Researcher: The target is an 8-oxo-dGTP diphosphatase from Planctomycetota, possibly a single domain of it: MIGVVVREGRFLLIRRSAHVVAPRYYCFPGGGIHPGESEEEALVREFREELAVEVRPIRKIWRSVTPWQVQLSWWSAEIRGETCPTPNPAEVESVHWTTADEMANLPDSLPSNFEFLQAFRNGLIALRVEDAI

The starting binder is an antibody Fv: VH: QVQLKQSGAELMKPGASVKISCKATGYTFTFYYMEWVKQRPGHGLEWIGEILVGVGRANYNEKFKGKATLTADTSSNTAYMQLSSLTSEDSAVYYCARTNGFYYGFPPPKTEIFWGQGTSVTVSS VL: DIQLTQSPASLSASVGETVTITCRASGNLLNLLAWYQQKQGKSPQLLVYNANNLADGVPSRFSGSGSGTQYSLKINSLQPEDFGNYYCQHINIGSWTFGGGTKLELK

Predicted starting complex, target first:
Amino acid sequence: MIGVVVREGRFLLIRRSAHVVAPRYYCFPGGGIHPGESEEEALVREFREELAVEVRPIRKIWRSVTPWQVQLSWWSAEIRGETCPTPNPAEVESVHWTTADEMANLPDSLPSNFEFLQAFRNGLIALRVEDAI
Amino acid sequence: QVQLKQSGAELMKPGASVKISCKATGYTFTFYYMEWVKQRPGHGLEWIGEILVGVGRANYNEKFKGKATLTADTSSNTAYMQLSSLTSEDSAVYYCARTNGFYYGFPPPKTEIFWGQGTSVTVSS
Amino acid sequence: DIQLTQSPASLSASVGETVTITCRASGNLLNLLAWYQQKQGKSPQLLVYNANNLADGVPSRFSGSGSGTQYSLKINSLQPEDFGNYYCQHINIGSWTFGGGTKLELK
Repeated sequence: MIGVVVREGRFLLIRRSAHVVAPRYYCFPGGGIHPGESEEEALVREFREELAVEVRPIRKIWRSVTPWQVQLSWWSAEIRGETCPTPNPAEVESVHWTTADEMANLPDSLPSNFEFLQAFRNGLIALRVEDAI
Repeated sequence: QVQLKQSGAELMKPGASVKISCKATGYTFTFYYMEWVKQRPGHGLEWIGEILVGVGRANYNEKFKGKATLTADTSSNTAYMQLSSLTSEDSAVYYCARTNGFYYGFPPPKTEIFWGQGTSVTVSS
Repeated sequence: DIQLTQSPASLSASVGETVTITCRASGNLLNLLAWYQQKQGKSPQLLVYNANNLADGVPSRFSGSGSGTQYSLKINSLQPEDFGNYYCQHINIGSWTFGGGTKLELK
């Protein structure tokens, strides 16, 4: 599950902690789905775990596939209320709000970020007014 | 099937530059990093750096910053490494390599690695 | 940055013996550790990935173990074709680190 939160034309990214796989790389918030969990439930859980925020899943906006044939679901979401994302330092080093151009130029960015950007800029991913606040 | 074919052996003079190629077939070239590794006799394997081919961005082992320059040509599915200001310490076999990769920070459930055949660079005194 | 210390640097053994090579890390590898065999003049070949999984085609006399910062490669009943160089490796996106290597010589 991968969550896409947009505010004022900026995407919410995290920088991964030094203690996890792909350390200190930039990515969208998200993670695996537990047995018996829906995609929406996993998204809400991951944002709580990584960023201590409640999110409202809005809609599935894209699907990507790993080289070993695992599907990743990308969902638009919004942070509920007035809370600011607060990194869980075990998993997240810092929080970043980036434009698409800034994301394209980040050092240490995961390949999935570039796949998302390519799909977004080619019109395969369309963000609606309801996907941005 | 993944294959990495490297350019042939090079005999170089000190102070020169050399550019080694690594042609990839059998996978989506732009999805992965291409890794570069140095092996001198008696020194084992040293990671030089990697390039994210689809973007053209490289990460370097600090030891090799200023020595190595990594590039890629997506139209020919070929990665390159240029070594500058050659010295006798640059005499080695150089490998390109690719794993079946990380995606969204997940390692693959089963690691596969694909090595080029190696390129010998000899810097004469 | 993760550093790997591999020991011993060289090892002599007879056919049929059991040998163990160790790899110690400066930080937790999350089991992202591989072992390679390299014969003279050839590219390295993967033996073990993720600390304890045998790569395809690797004989069962090879085994990997360990976690955290300490890992081992064990070779049971050594065969003549097993001599060569062995390397441990931490693999992560943006960071490849090799151990210093172990030369295994048959007596």

Where does it sit?

Modeller: Across the target's V20–Y25 and S64–W68 stretches, the region around C27, and the loop and helices from A104 to E115. H: and L: mark the binder's heavy and light chains, unprefixed residues are the target's, and numbering is sequential along each chain. All structures and outcomes here are model predictions, so experiments might disagree.

Researcher: Does H:R57→N/H:P107→R/L:L32→F increase binding, decrease it or leave it unchanged?

Modeller: Predicted binding decreases greatly, so we keep the start. There, H:R57 in CDR-H2 hydrogen-bonds to the A104–L106 backbone, L:L32 rests on V21, and H:P107 grazes V21 and W68. The variant has no reliable pose, so no single mutation can be blamed.

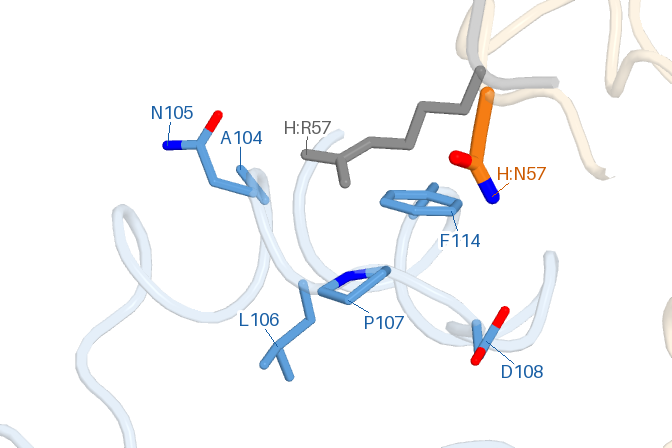
H:R57→N near N105 and L106, with the variant laid onto the earlier pose, the old side chain gray, the new one orange and target residues blue. Throughout, dashed lines are the polar contacts of just the one model drawn; a bond that most other predictions lack is treated as absent in the text.

Researcher: After L:I93→Y, in CDR-L3, does the binder attach better?

Modeller: No, it is predicted to attach less well. The isoleucine lies against A22 and Y25. The tyrosine variant's placement is too uncertain for contacts to explain the loss.

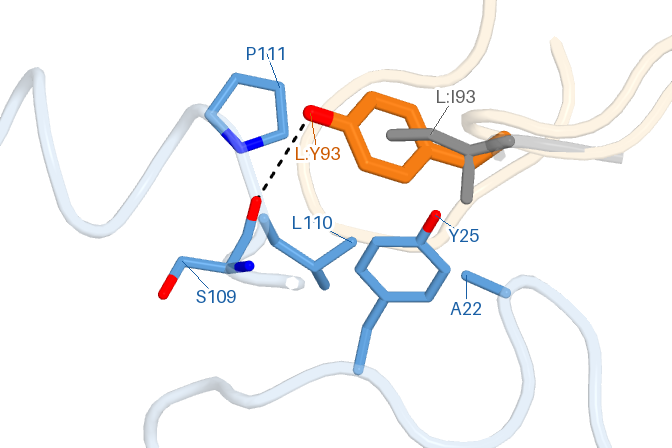
L:I93→Y with A22, Y25, L110 and P111.

Researcher: True or false: L:I93→M/L:G94→F would outperform the best design so far.

Modeller: False, it is expected to underperform badly. L:G94 only brushes Y25, and phenylalanine adds considerable bulk beside L:I93's contact. Crowding is possible, but the pose is again unreliable.

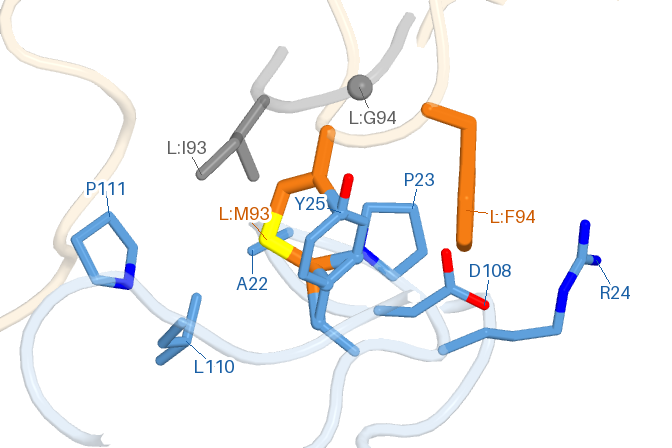
L:I93→M/L:G94→F with A22, P23 and Y25.

Researcher: Does H:F29→Y/L:N92→D/L:I93→Y cost us any binding?

Modeller: No, the predicted gain is large, making this the best design so far. In CDR-H1, H:F29 has no lasting contact, whereas H:Y29 hydrogen-bonds to the backbone of V65 and T66 and leans on P67 and E115. L:D92 preserves the hydrogen bond to A22's backbone. L:Y93 extends beyond A22 and Y25 to L110 and P111. That tyrosine loses on its own, so its value seems to depend on its companions, and the credit stays with the set.

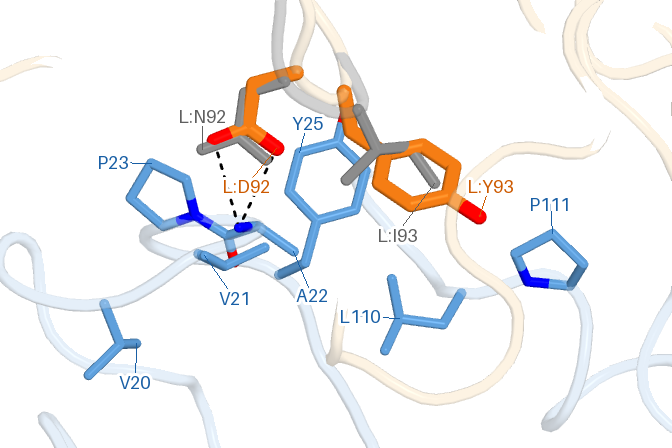
L:N92→D/L:I93→Y with A22, Y25, L110 and P111.

Researcher: How would you classify the effect of L:L30→I, in CDR-L1?

Modeller: Predicted binding is essentially unchanged, and we retain leucine. Both isomers cover V20 and V21, a nonpolar patch that apparently accepts either shape.

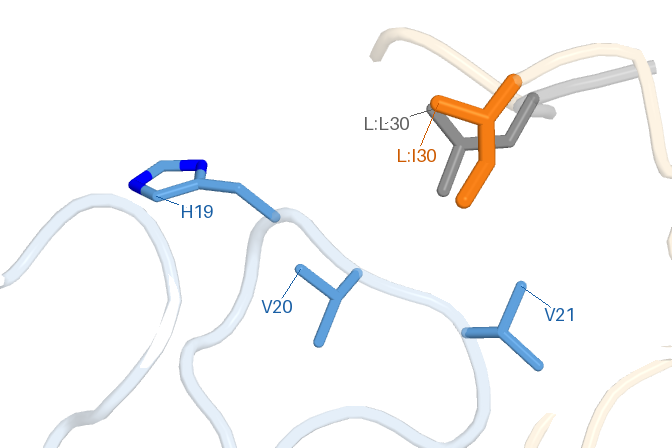
L:L30→I with H19, V20 and V21.

Researcher: Does it attach better after H:F106→N, in CDR-H3?

Modeller: No, about as before in the prediction, so phenylalanine stays. Its ring lies on W68, while asparagine merely skims G32. H:Y103 loses contacts with S112 and E115, but H:N59 gains a hydrogen bond to D108, perhaps compensating.

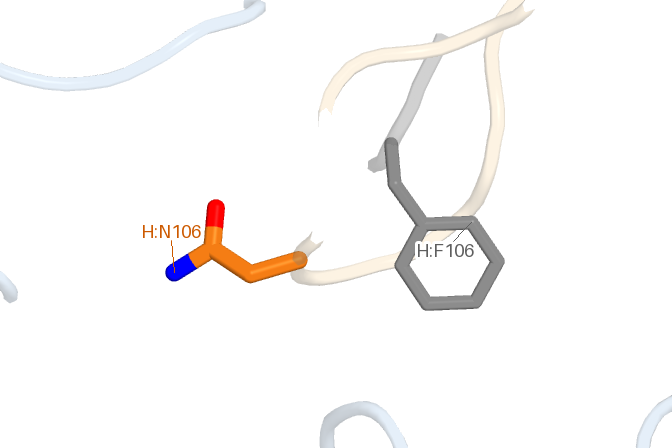
H:F106→N, with the old binder laid onto the new pose and no target residue near enough to draw.

Researcher: True or false: L:D92→Y would beat the best design so far.

Modeller: False, it is predicted to underperform. Tyrosine trades the hydrogen bond to A22's backbone for packing against V21 and P23, and L:L30 loses V21. Although hydrogen bonds appear elsewhere, a small polar side chain seems to suit this loop better.

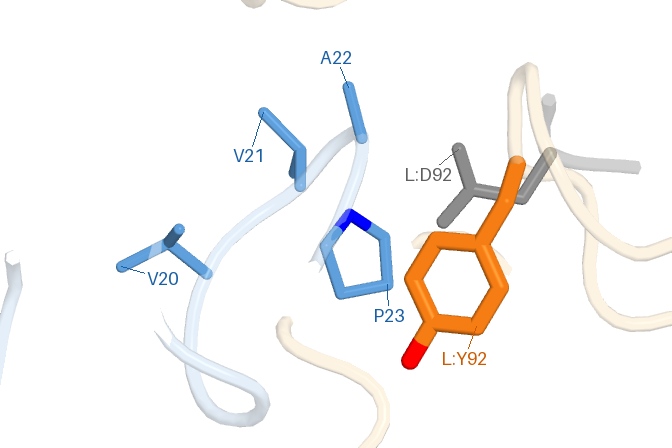
L:D92→Y with V21, A22 and P23.

Researcher: Is there a cost to H:R57→H?

Modeller: No, it gains predicted binding and is carried forward. In the design it replaces, arginine just rests against N105. Histidine keeps that contact, adds P107 and hydrogen-bonds to L106's backbone, while H:L52 picks up P111 and H:N59 bonds to D108. The compact polar ring may fit more snugly than a long flexible chain, outweighing H:Y103's lost bonds to S112.

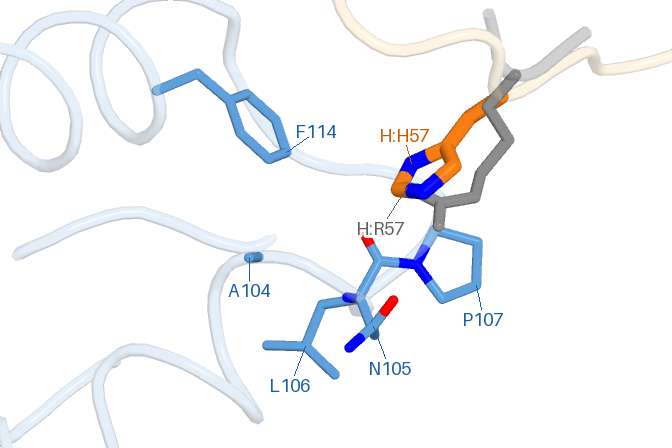
H:R57→H with N105, L106 and P107.

Researcher: Is binding increased, decreased or unchanged by L:Y93→H?

Modeller: Decreased, by prediction, so tyrosine remains. Histidine still meets A22, Y25 and L110, but both it and H:L52 lose P111. In this background, the larger ring's reach probably matters.

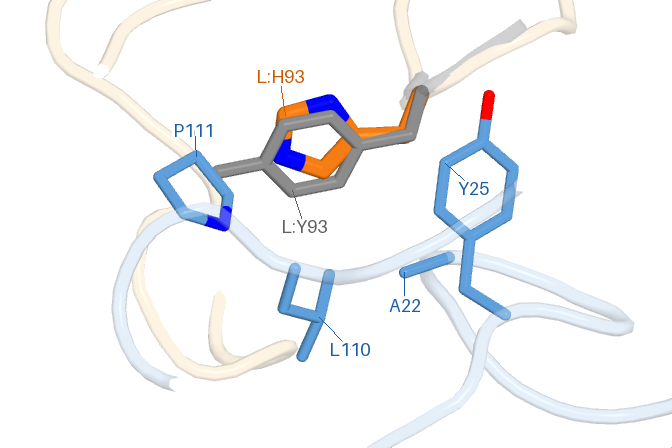
L:Y93→H with A22, Y25, L110 and P111.

Researcher: Does H:P107→V/H:P108→A, in CDR-H3, make it attach better?

Modeller: Yes, modelled attachment improves, and this becomes the best design so far. H:P107 only grazes W68, whereas valine settles against V21. Alanine keeps H:P108's contact with W68, and H:N100 now meets P67. Removing the prolines may let the loop adjust, though their separate effects are unknown.

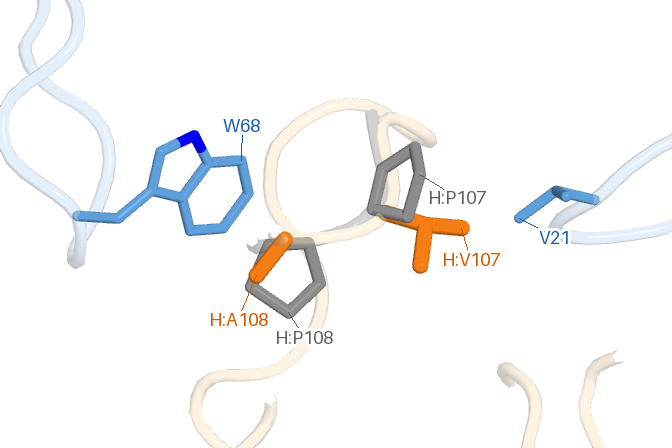
H:P107→V/H:P108→A with V21 and W68.

Researcher: True or false: L:G94→V would outperform that design.

Modeller: False, it is predicted to fall far behind. Glycine's backbone hydrogen bond to Y25 gives way to valine packing on P23 and Y25. H:Y103 also loses S64, and L:L30 loses V21. Added bulk here may shift the binder, which would fit the earlier phenylalanine variant too.

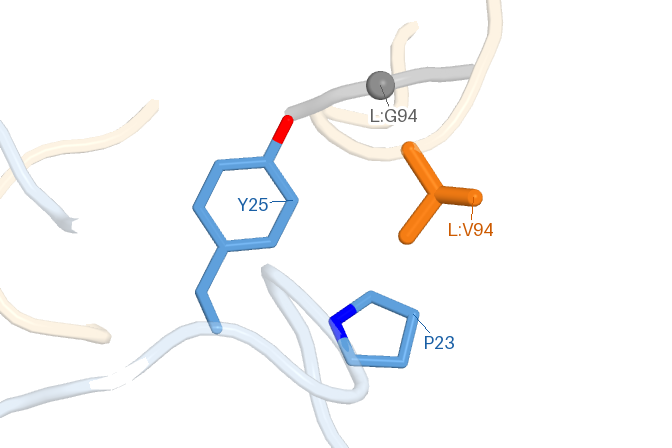
L:G94→V with P23 and Y25.

Researcher: Do we lose anything with H:L52→F/H:F106→Y/L:L32→I?

Modeller: Yes, predicted binding drops, so none is kept. H:F52 adds S109 to leucine's contacts with P111 and F114. H:Y106 retains packing on W68 and L72 and adds hydrogen bonds to the G31 and G32 backbone. However, L:I32 only brushes V21, L:L30 loses it, and H:H57 loses its bond to L106. Those losses may outweigh the additions, but the culprit is unresolved.

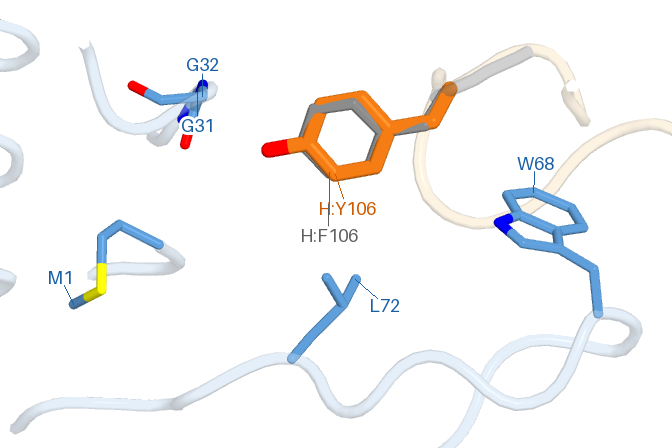
H:F106→Y with G31, G32, W68 and L72.

Researcher: How do you classify H:H57→V/H:F106→V/L:Y93→G?

Modeller: As a large predicted decrease, leaving the best design so far in place. H:V57 cannot make histidine's side-chain hydrogen bonds and touches only P107. H:V106 keeps W68 but gives up G31, G32 and L72. L:G93 scarcely reaches A22 and Y25. Stripping these rings together probably leaves too little contact surface.

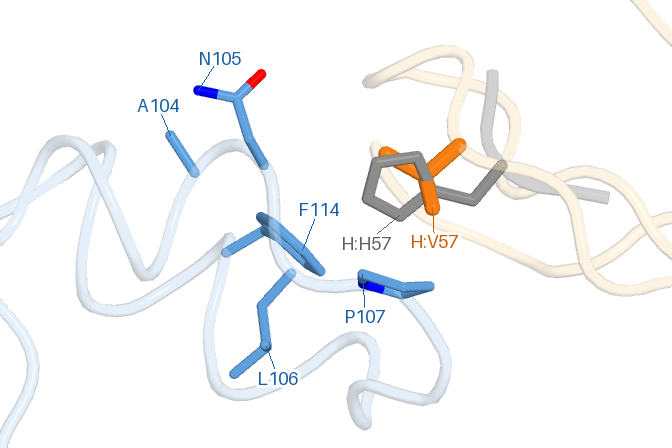
H:H57→V with N105, L106, P107 and F114.

Researcher: And does the binder attach better after H:Y104→K, in CDR-H3?

Modeller: No, it is expected to attach far less well. Tyrosine nestles among I2, C27, F28 and L110 and hydrogen-bonds to the backbone of F28 and P29. Lysine finds no stable contact, and the bonds from H:H57 to L106 and H:N59 to D108 disappear. This largely nonpolar pocket probably suits a ring with a polar tip better than a flexible, charged chain.

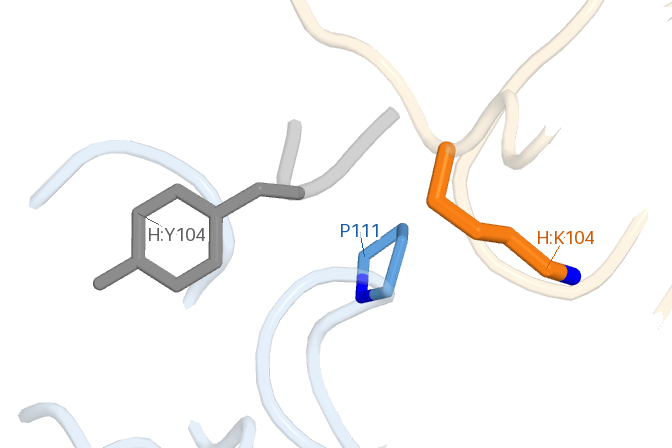
H:Y104→K near P111, with the old binder laid onto the new pose.

Researcher: Which design is best overall?

Modeller: The one carrying H:F29→Y/H:R57→H/H:P107→V/H:P108→A/L:N92→D/L:I93→Y, predicted with a confident interface and far better binding than the start: VH: QVQLKQSGAELMKPGASVKISCKATGYTYTFYYMEWVKQRPGHGLEWIGEILVGVGHANYNEKFKGKATLTADTSSNTAYMQLSSLTSEDSAVYYCARTNGFYYGFVAPKTEIFWGQGTSVTVSS VL: DIQLTQSPASLSASVGETVTITCRASGNLLNLLAWYQQKQGKSPQLLVYNANNLADGVPSRFSGSGSGTQYSLKINSLQPEDFGNYYCQHIDYGSWTFGGGTKLELK

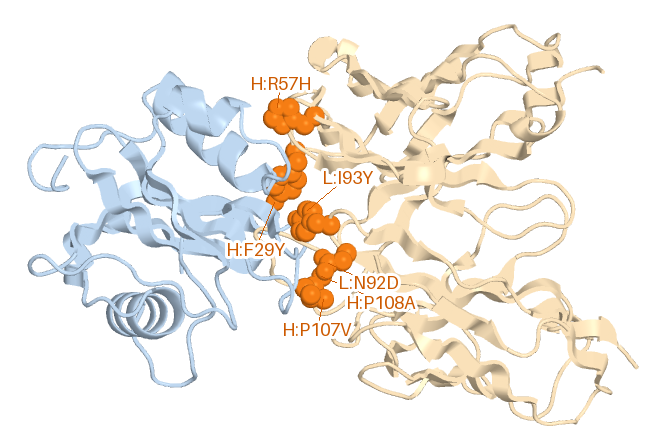
The whole final complex, with the target pale blue, the binder pale orange and side chains that differ from the start as orange spheres.

Researcher: So what does this target want from a binder?

Modeller: The predictions favor aromatic rings that can also hydrogen-bond: H:Y104 in the pocket by C27 and F28, and H:H57 against N105–P107. H:Y103, never mutated, spans S64–W68 and E115. They also favor H:Y29 by V65 and T66 and L:Y93 reaching P111, introduced together with the small polar L:D92 by A22. Aliphatic side chains suit the V20–V21 patch and, as a pair, H:107 and H:108. H:106 appears more tolerant. Keep glycine at L:94, and avoid lysine at H:104, tyrosine at L:92 and shrinking L:Y93 in this background.